# A minibinder against a HigA antidote protein

The starting design is a 91-residue helical minibinder that lays its second and third helices against the target, a HigA-family addiction module antidote protein from Pseudomonadota. All structures and binding outcomes here are predictions, with no measurements behind them.

Target sequence: MNKLSPVPPSEHLKEFLEEMGVTAYRLAKETGMPQTRIGDIINKGRSITADTAMRLGRFFGTTAQFWMNLQTSYDLKLASIKHGDDYAKITAIAA

Starting design: MVEELVEVLEKLFEELEGRQREEAEVLVRLARRRIAEVRRRFGEGSEEAEARATRILKRLLQRILTGLNLESEDFDQDLIEEIKRFLEEDQ

Binder leucines cover a hydrophobic patch formed by the target's F16, M20 and F66. On one side, binder helix 2 runs along the target's G61–T63 loop; on the other, arginines from helix 3 meet the target's E11, E15 and E19.

Each design is compared with the baseline, the best design so far. Swaps are always in the binder, and the residues they touch are the target's.

## The two contact helices and the tail

True or false: E23S/L27F is predicted to outperform the baseline in binding. In helix 2, E23 hydrogen-bonds to T63 and lies against T62 and F66, while L27 rests on F16 and F66.

Result: False, it is predicted to underperform, and no reliable pose emerges. Serine may be too short to reach T63, or phenylalanine too bulky for the patch; this design cannot separate the two.

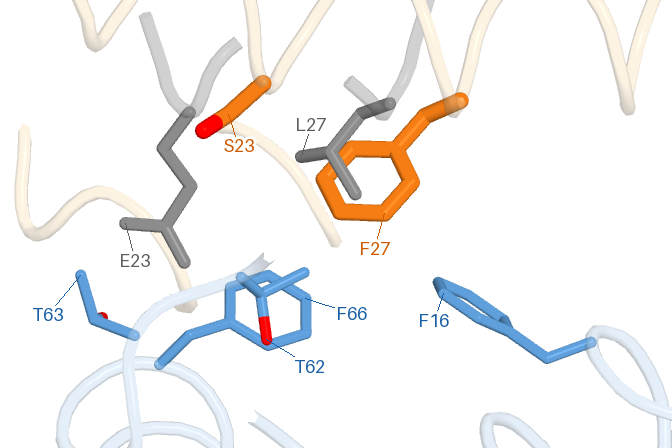
E23S/L27F near the target's F16, T62, T63 and F66, with old side chains in gray, new ones in orange and target residues in blue. Dashes in these pictures mark polar contacts in a single prediction; the description keeps to bonds found in a majority of the models.

What's R59N likely to do to binding? R59, in helix 3, forms salt bridges with E11 and E15 and leans on V7.

Result: Likely diminish it. The binder's placement becomes uncertain. Short, neutral asparagine probably cannot replace a long, positive side chain among these glutamates.

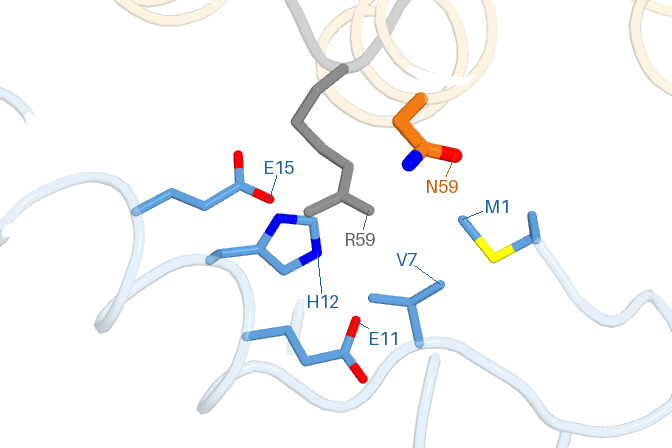
R59N with the target's V7, E11, H12 and E15.

Does D90A reduce predicted binding? D90, in the binder's tail, has no lasting contact with the target.

Result: No, predicted binding holds, and the baseline stays. Alanine makes no lasting contact either, as expected for a position outside the interface.

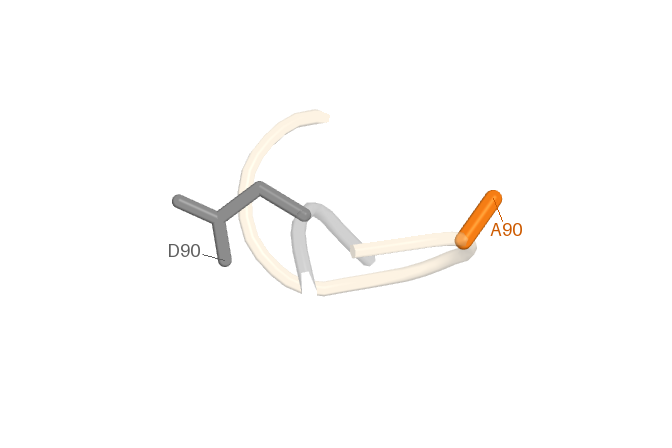
D90A, with the old binder laid onto the new pose and no target residue near enough to draw.

True or false: R59H/Q62Y should bind better than the baseline. R59 pairs with E11 and E15, and Q62, a turn further along helix 3, only grazes V7.

Result: False, it is expected to bind less well. H59 hydrogen-bonds to E15, while Y62 lies against V7 and H12 and hydrogen-bonds to K77. These contacts may not make up for the lost salt bridges, though the tyrosine could also carry a cost.

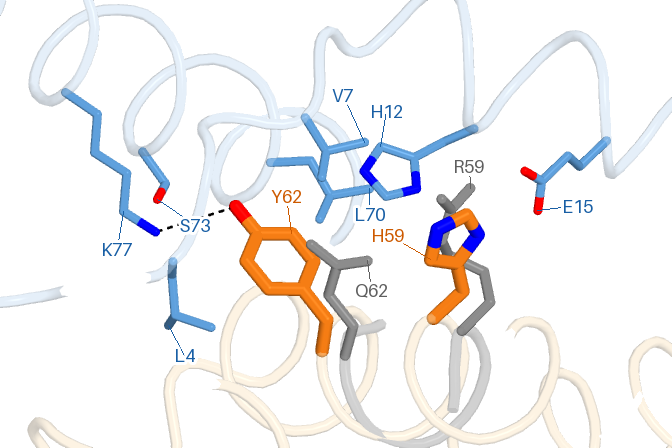
R59H/Q62Y with the target's V7, H12, E15 and K77.

## The F66 patch and its borders

What's G67W likely to do to binding? G67, at the end of helix 3, hydrogen-bonds through its backbone to N69.

Result: Likely diminish it greatly. No dependable pose remains. Glycine lets a backbone approach very closely, and there is probably no room here for tryptophan's rings.

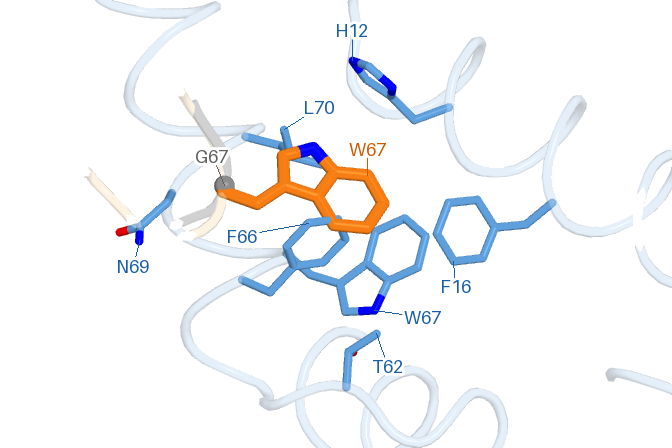
G67W laid onto the earlier design's pose, near the target's F16, F66, N69 and L70.

Does L27E reduce predicted binding? L27 sits against the rings of F16 and F66.

Result: Yes, it reduces predicted binding sharply, leaving the pose unresolved. The site seems to need a well-fitted hydrophobic side chain, and burying a charge without a partner is costly.

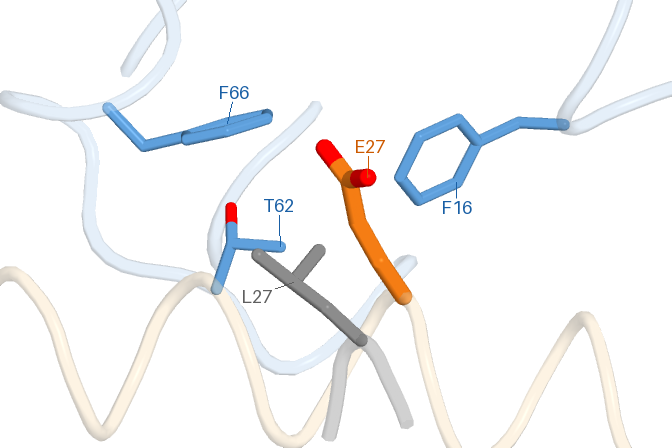
L27E with the target's F16, T62 and F66.

True or false: Q62E is expected to outperform the baseline. Q62 makes only glancing contact with V7.

Result: False, the two are predicted to tie, and the swap is dropped. Glutamate has nearly the same shape and brushes V7 just as lightly, apparently finding no use for its charge.

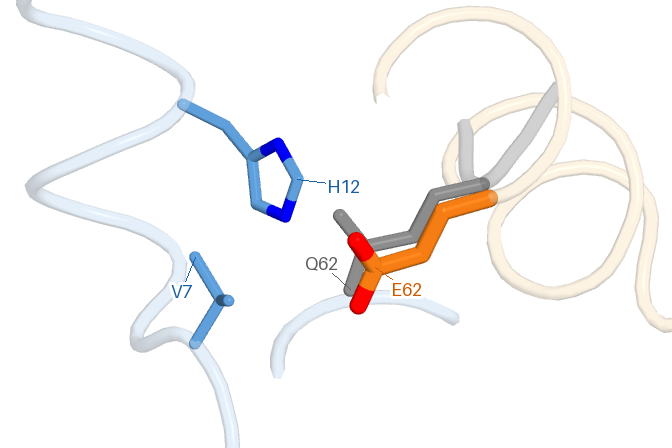
Q62E with the target's V7 and H12.

What's R19N likely to do to binding? R19, in helix 2, rests against T63.

Result: Likely nothing, so R19 stays. Asparagine makes no persistent contact, which suggests that this touch at the rim contributes little.

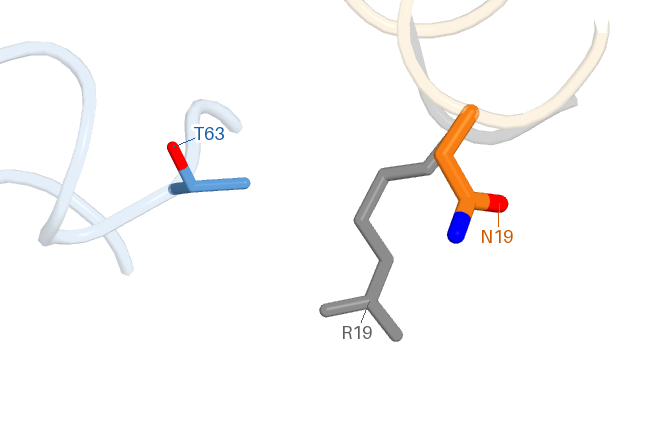
R19N beside the target's T63.

Does L68F reduce predicted binding? L68, at the end of helix 3, lies against F66.

Result: No, predicted binding holds, and the baseline is unchanged. Phenylalanine also meets F66, while the binder's E23 loses touch with that ring. The position seems to accept a larger hydrophobic group without profiting from it.

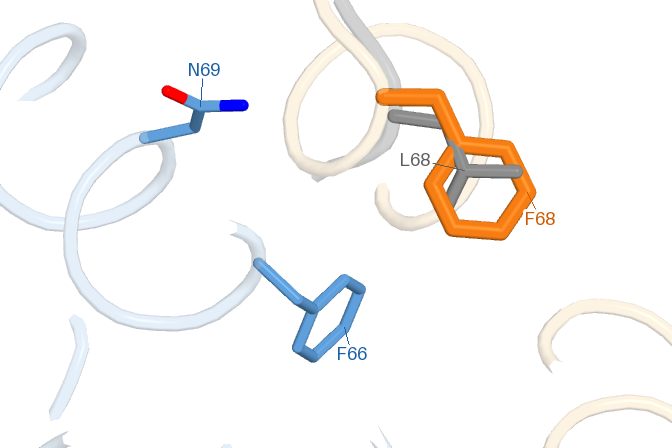
L68F with the target's F66 and N69.

## Along helix 2 and out to helix 4

True or false: L30Y is predicted to bind better than the baseline. L30, in helix 2, covers F16 and M20.

Result: True, it is predicted to bind better and becomes the baseline. Y30 keeps those contacts and adds a hydrogen bond to the backbone of F60, and the binder's R59 settles against E15. Tyrosine probably suits this edge of the patch because its ring covers nonpolar surface while its hydroxyl reaches a polar partner.

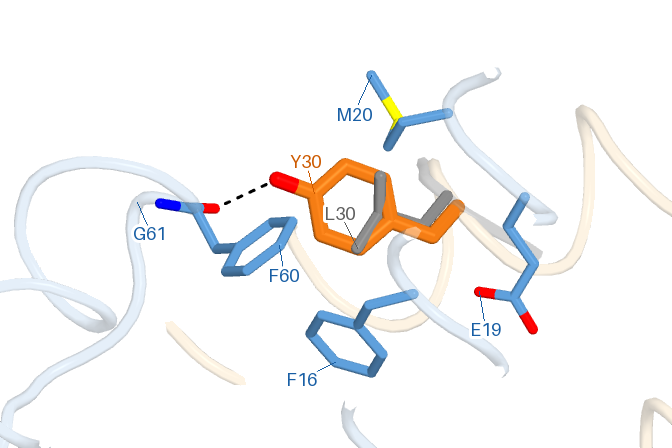
L30Y with the target's F16, M20 and F60.

What's E23S alone likely to do to binding? E23 hydrogen-bonds to both the backbone and side chain of T63, and touches T62 and F66.

Result: Likely diminish it greatly. Serine only skims T62 and T63, the pose shifts, and the binder's R59 fits less closely against E15. The carboxylate's hold on T63 appears to keep helix 2 in position.

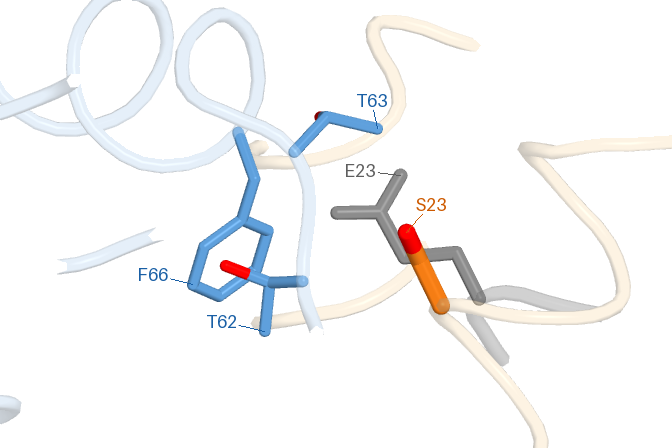
E23S with the target's T62, T63 and F66.

Does L87F/E88H reduce predicted binding? Both positions are in helix 4, where L87 has no regular partner and E88 brushes N2 and K3.

Result: No, predicted binding holds, and neither swap is kept. Both new side chains merely graze K3, probably too loose a contact to matter.

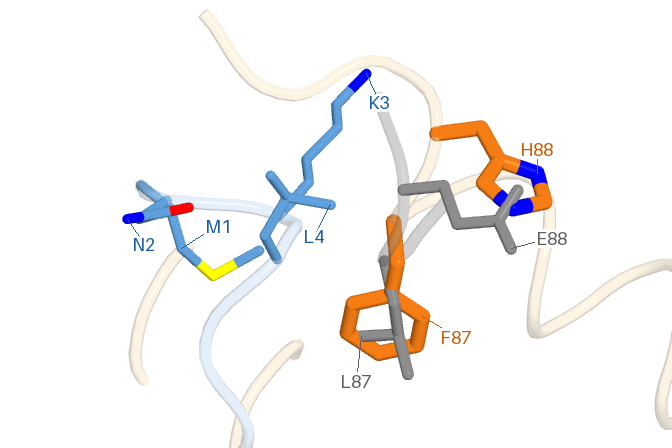
L87F/E88H near the target's N2, K3 and L4.

True or false: V26S/L27Y should outperform the baseline in binding. V26 lightly touches F60 and G61, and L27 rests on F16 and F66.

Result: False, it is predicted to underperform by a wide margin, with no trustworthy pose. Every design that replaces L27 has lost its pose, hinting at a snug, leucine-sized site, but V26S may share the blame.

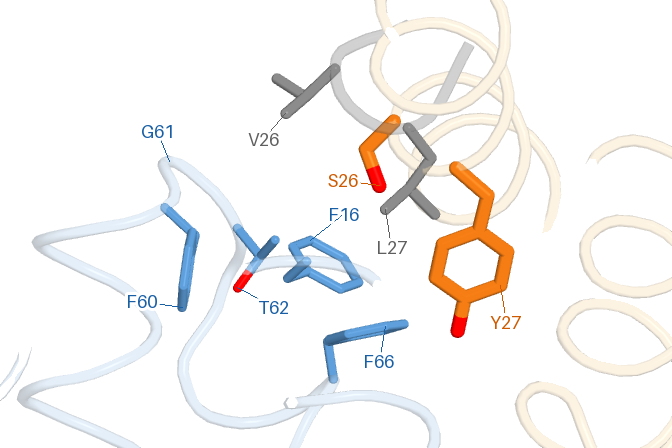
V26S/L27Y with the target's F16, F60, G61 and F66.

## The T63 loop and the charged face

What's E23D/T66D likely to do to binding? E23 holds T63 and touches T62 and F66, while T66, in helix 3, lies against L70.

Result: Likely enhance it, and both swaps join the baseline. D23 keeps the hydrogen bonds to T63, though not the contacts with T62 and F66. D66 hydrogen-bonds to S73 and forms a salt bridge with K77. Elsewhere, the binder's R19, V26 and E88 pick up T63, T62 and L4 respectively, and R63 leaves F66. The new charge pair is a plausible source of the gain, but neither swap is tested alone.

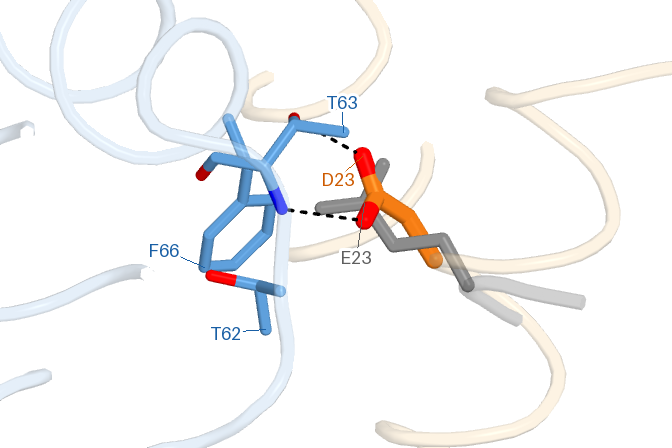
E23D with the target's T62, T63 and F66.

Does V26D reduce predicted binding? V26 now fits against G61 and T62.

Result: Yes, it reduces predicted binding. D26 scarcely reaches G61, the binder's D23 loses its hydrogen bonds to T63, and R19 leaves T63 too. New contacts from Y30 and R34 to E19, and from R63 to F66, do not compensate. A second negative charge so near D23 may unsettle its hold on the loop.

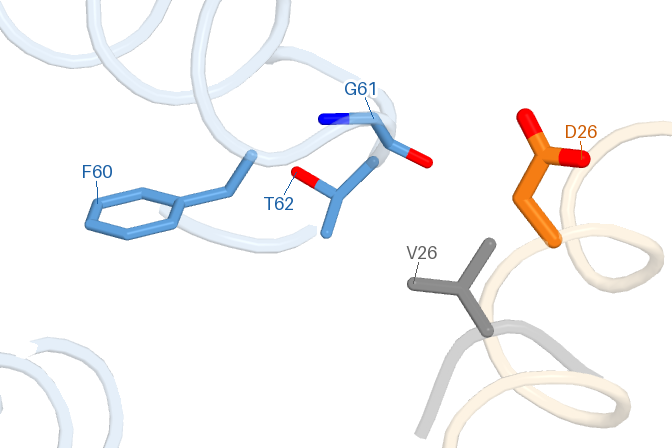
V26D with the target's F60, G61 and T62.

True or false: R63K/D66S is expected to beat the baseline in binding. R63, in helix 3, forms salt bridges with E15 and E19, hydrogen-bonds to H12 and lies against H12 and F16. D66 engages S73 and K77.

Result: False, it is expected to fall short. K63 still meets H12, F16 and E15 but lacks the bonds to H12 and E19, and S66 only brushes its surroundings. The binder's R34 pairs with E19, while R59 loses E11 and E88 leaves L4. The thinner network of charge pairs probably matters, though either swap could be responsible.

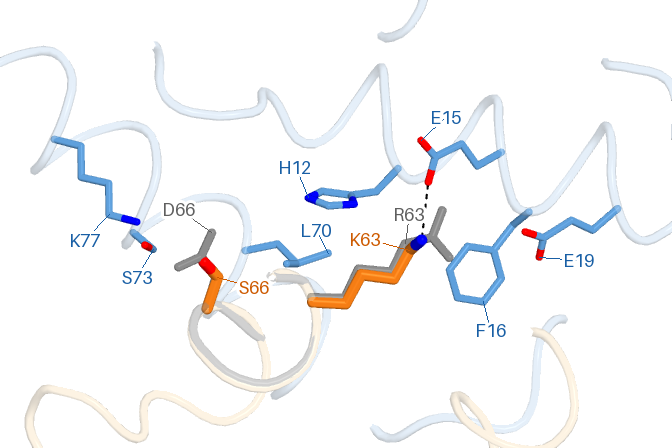
R63K/D66S with the target's H12, E15, E19, S73 and K77.

What's Q62V likely to do to binding? Q62 now rests against V7.

Result: Likely enhance it, and this design becomes the baseline. V62 touches V7 and H12 only lightly, while the binder's R63 regains F66 and V26 lets go of T62. These contacts offer no clear explanation for the gain.

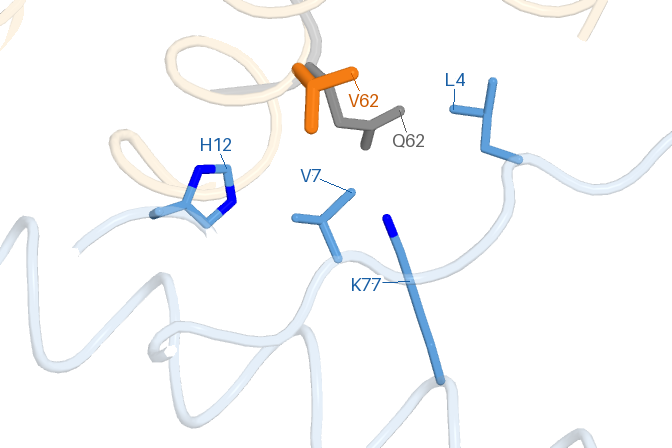
Q62V with the target's V7 and H12.

Does R59N reduce predicted binding on this baseline? R59 still pairs with E11 and E15 and leans on V7.

Result: Yes, it reduces predicted binding. This time a pose holds, but N59 only skims E15 and E19. The binder's D66 trades its hydrogen bond to S73 for one to H12, and V26 and Y30 settle against T62 and F60. The missing salt bridges are again the likely cost.

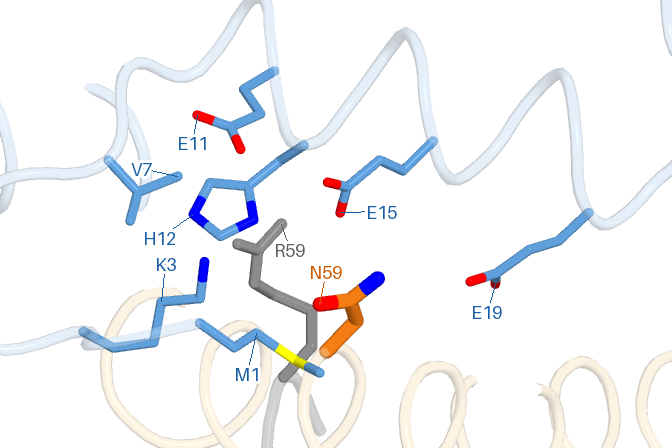
R59N with the target's V7, E11, E15 and E19.

True or false: R63V is predicted to outperform the baseline. R63 pairs with E15 and E19 and lies across F16 and F66.

Result: False, it is predicted to underperform. V63 touches H12 and F66 but loses F16 and the salt bridges. The binder's D66 again turns from S73 to H12, R59 slides from V7 toward E15, and V26 meets T62. Arginine probably fits because its stem covers the rings while its broad, charged tip spans the glutamates.

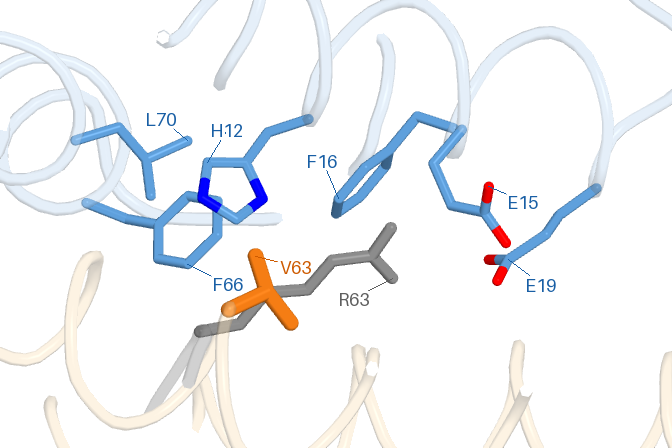
R63V with the target's H12, E15, F16, E19 and F66.

## The whole interface

The best design carries E23D/L30Y/Q62V/T66D. It is predicted to bind far better than the starting design, and its interface is modelled with confidence. At the margins, the binder's R33 and R34 touch M20 and E19, E71 pairs with K77, and L87 and E88 meet L4 and N2.

Final design: MVEELVEVLEKLFEELEGRQREDAEVLVRYARRRIAEVRRRFGEGSEEAEARATRILKRLLVRILDGLNLESEDFDQDLIEEIKRFLEEDQ

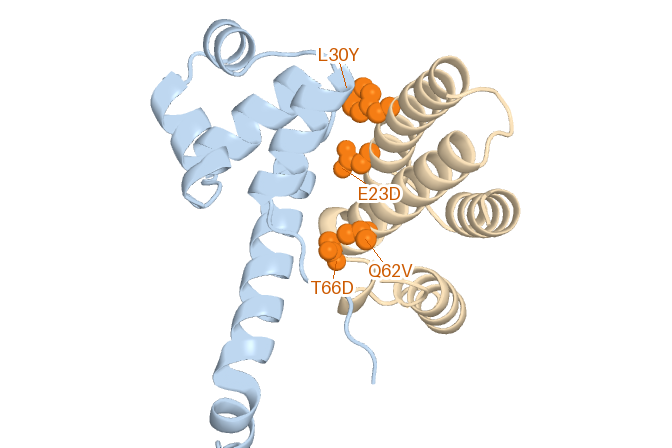
The whole final complex, with the target in pale blue, the binder in pale orange and side chains that differ from the start as orange spheres.

## What the target wants

The predictions favor hydrophobic cover for the target's F16, M20 and F66: leucine at binder position 27, and a tyrosine at 30 that also reaches the backbone of F60. Glycine at 67 appears to allow a close approach to N69.

Around that core, they favor a carboxylate at binder position 23 to hold T63, with valine beside it at 26, and arginines at 59 and 63 for E11, E15 and E19. Aspartate at 66 complements S73 and K77, though its benefit is seen only together with E23D. Valine is preferred at 62 for reasons that remain unclear. The swaps tried at 19, 68, 87, 88 and 90 make little predicted difference.

The predictions argue against negative charge at 26 or 27, bulk at 67, serine at 23, and shorter, neutral residues at 59 or 63. Aromatic rings at 27 also look risky, although they appear only in paired swaps.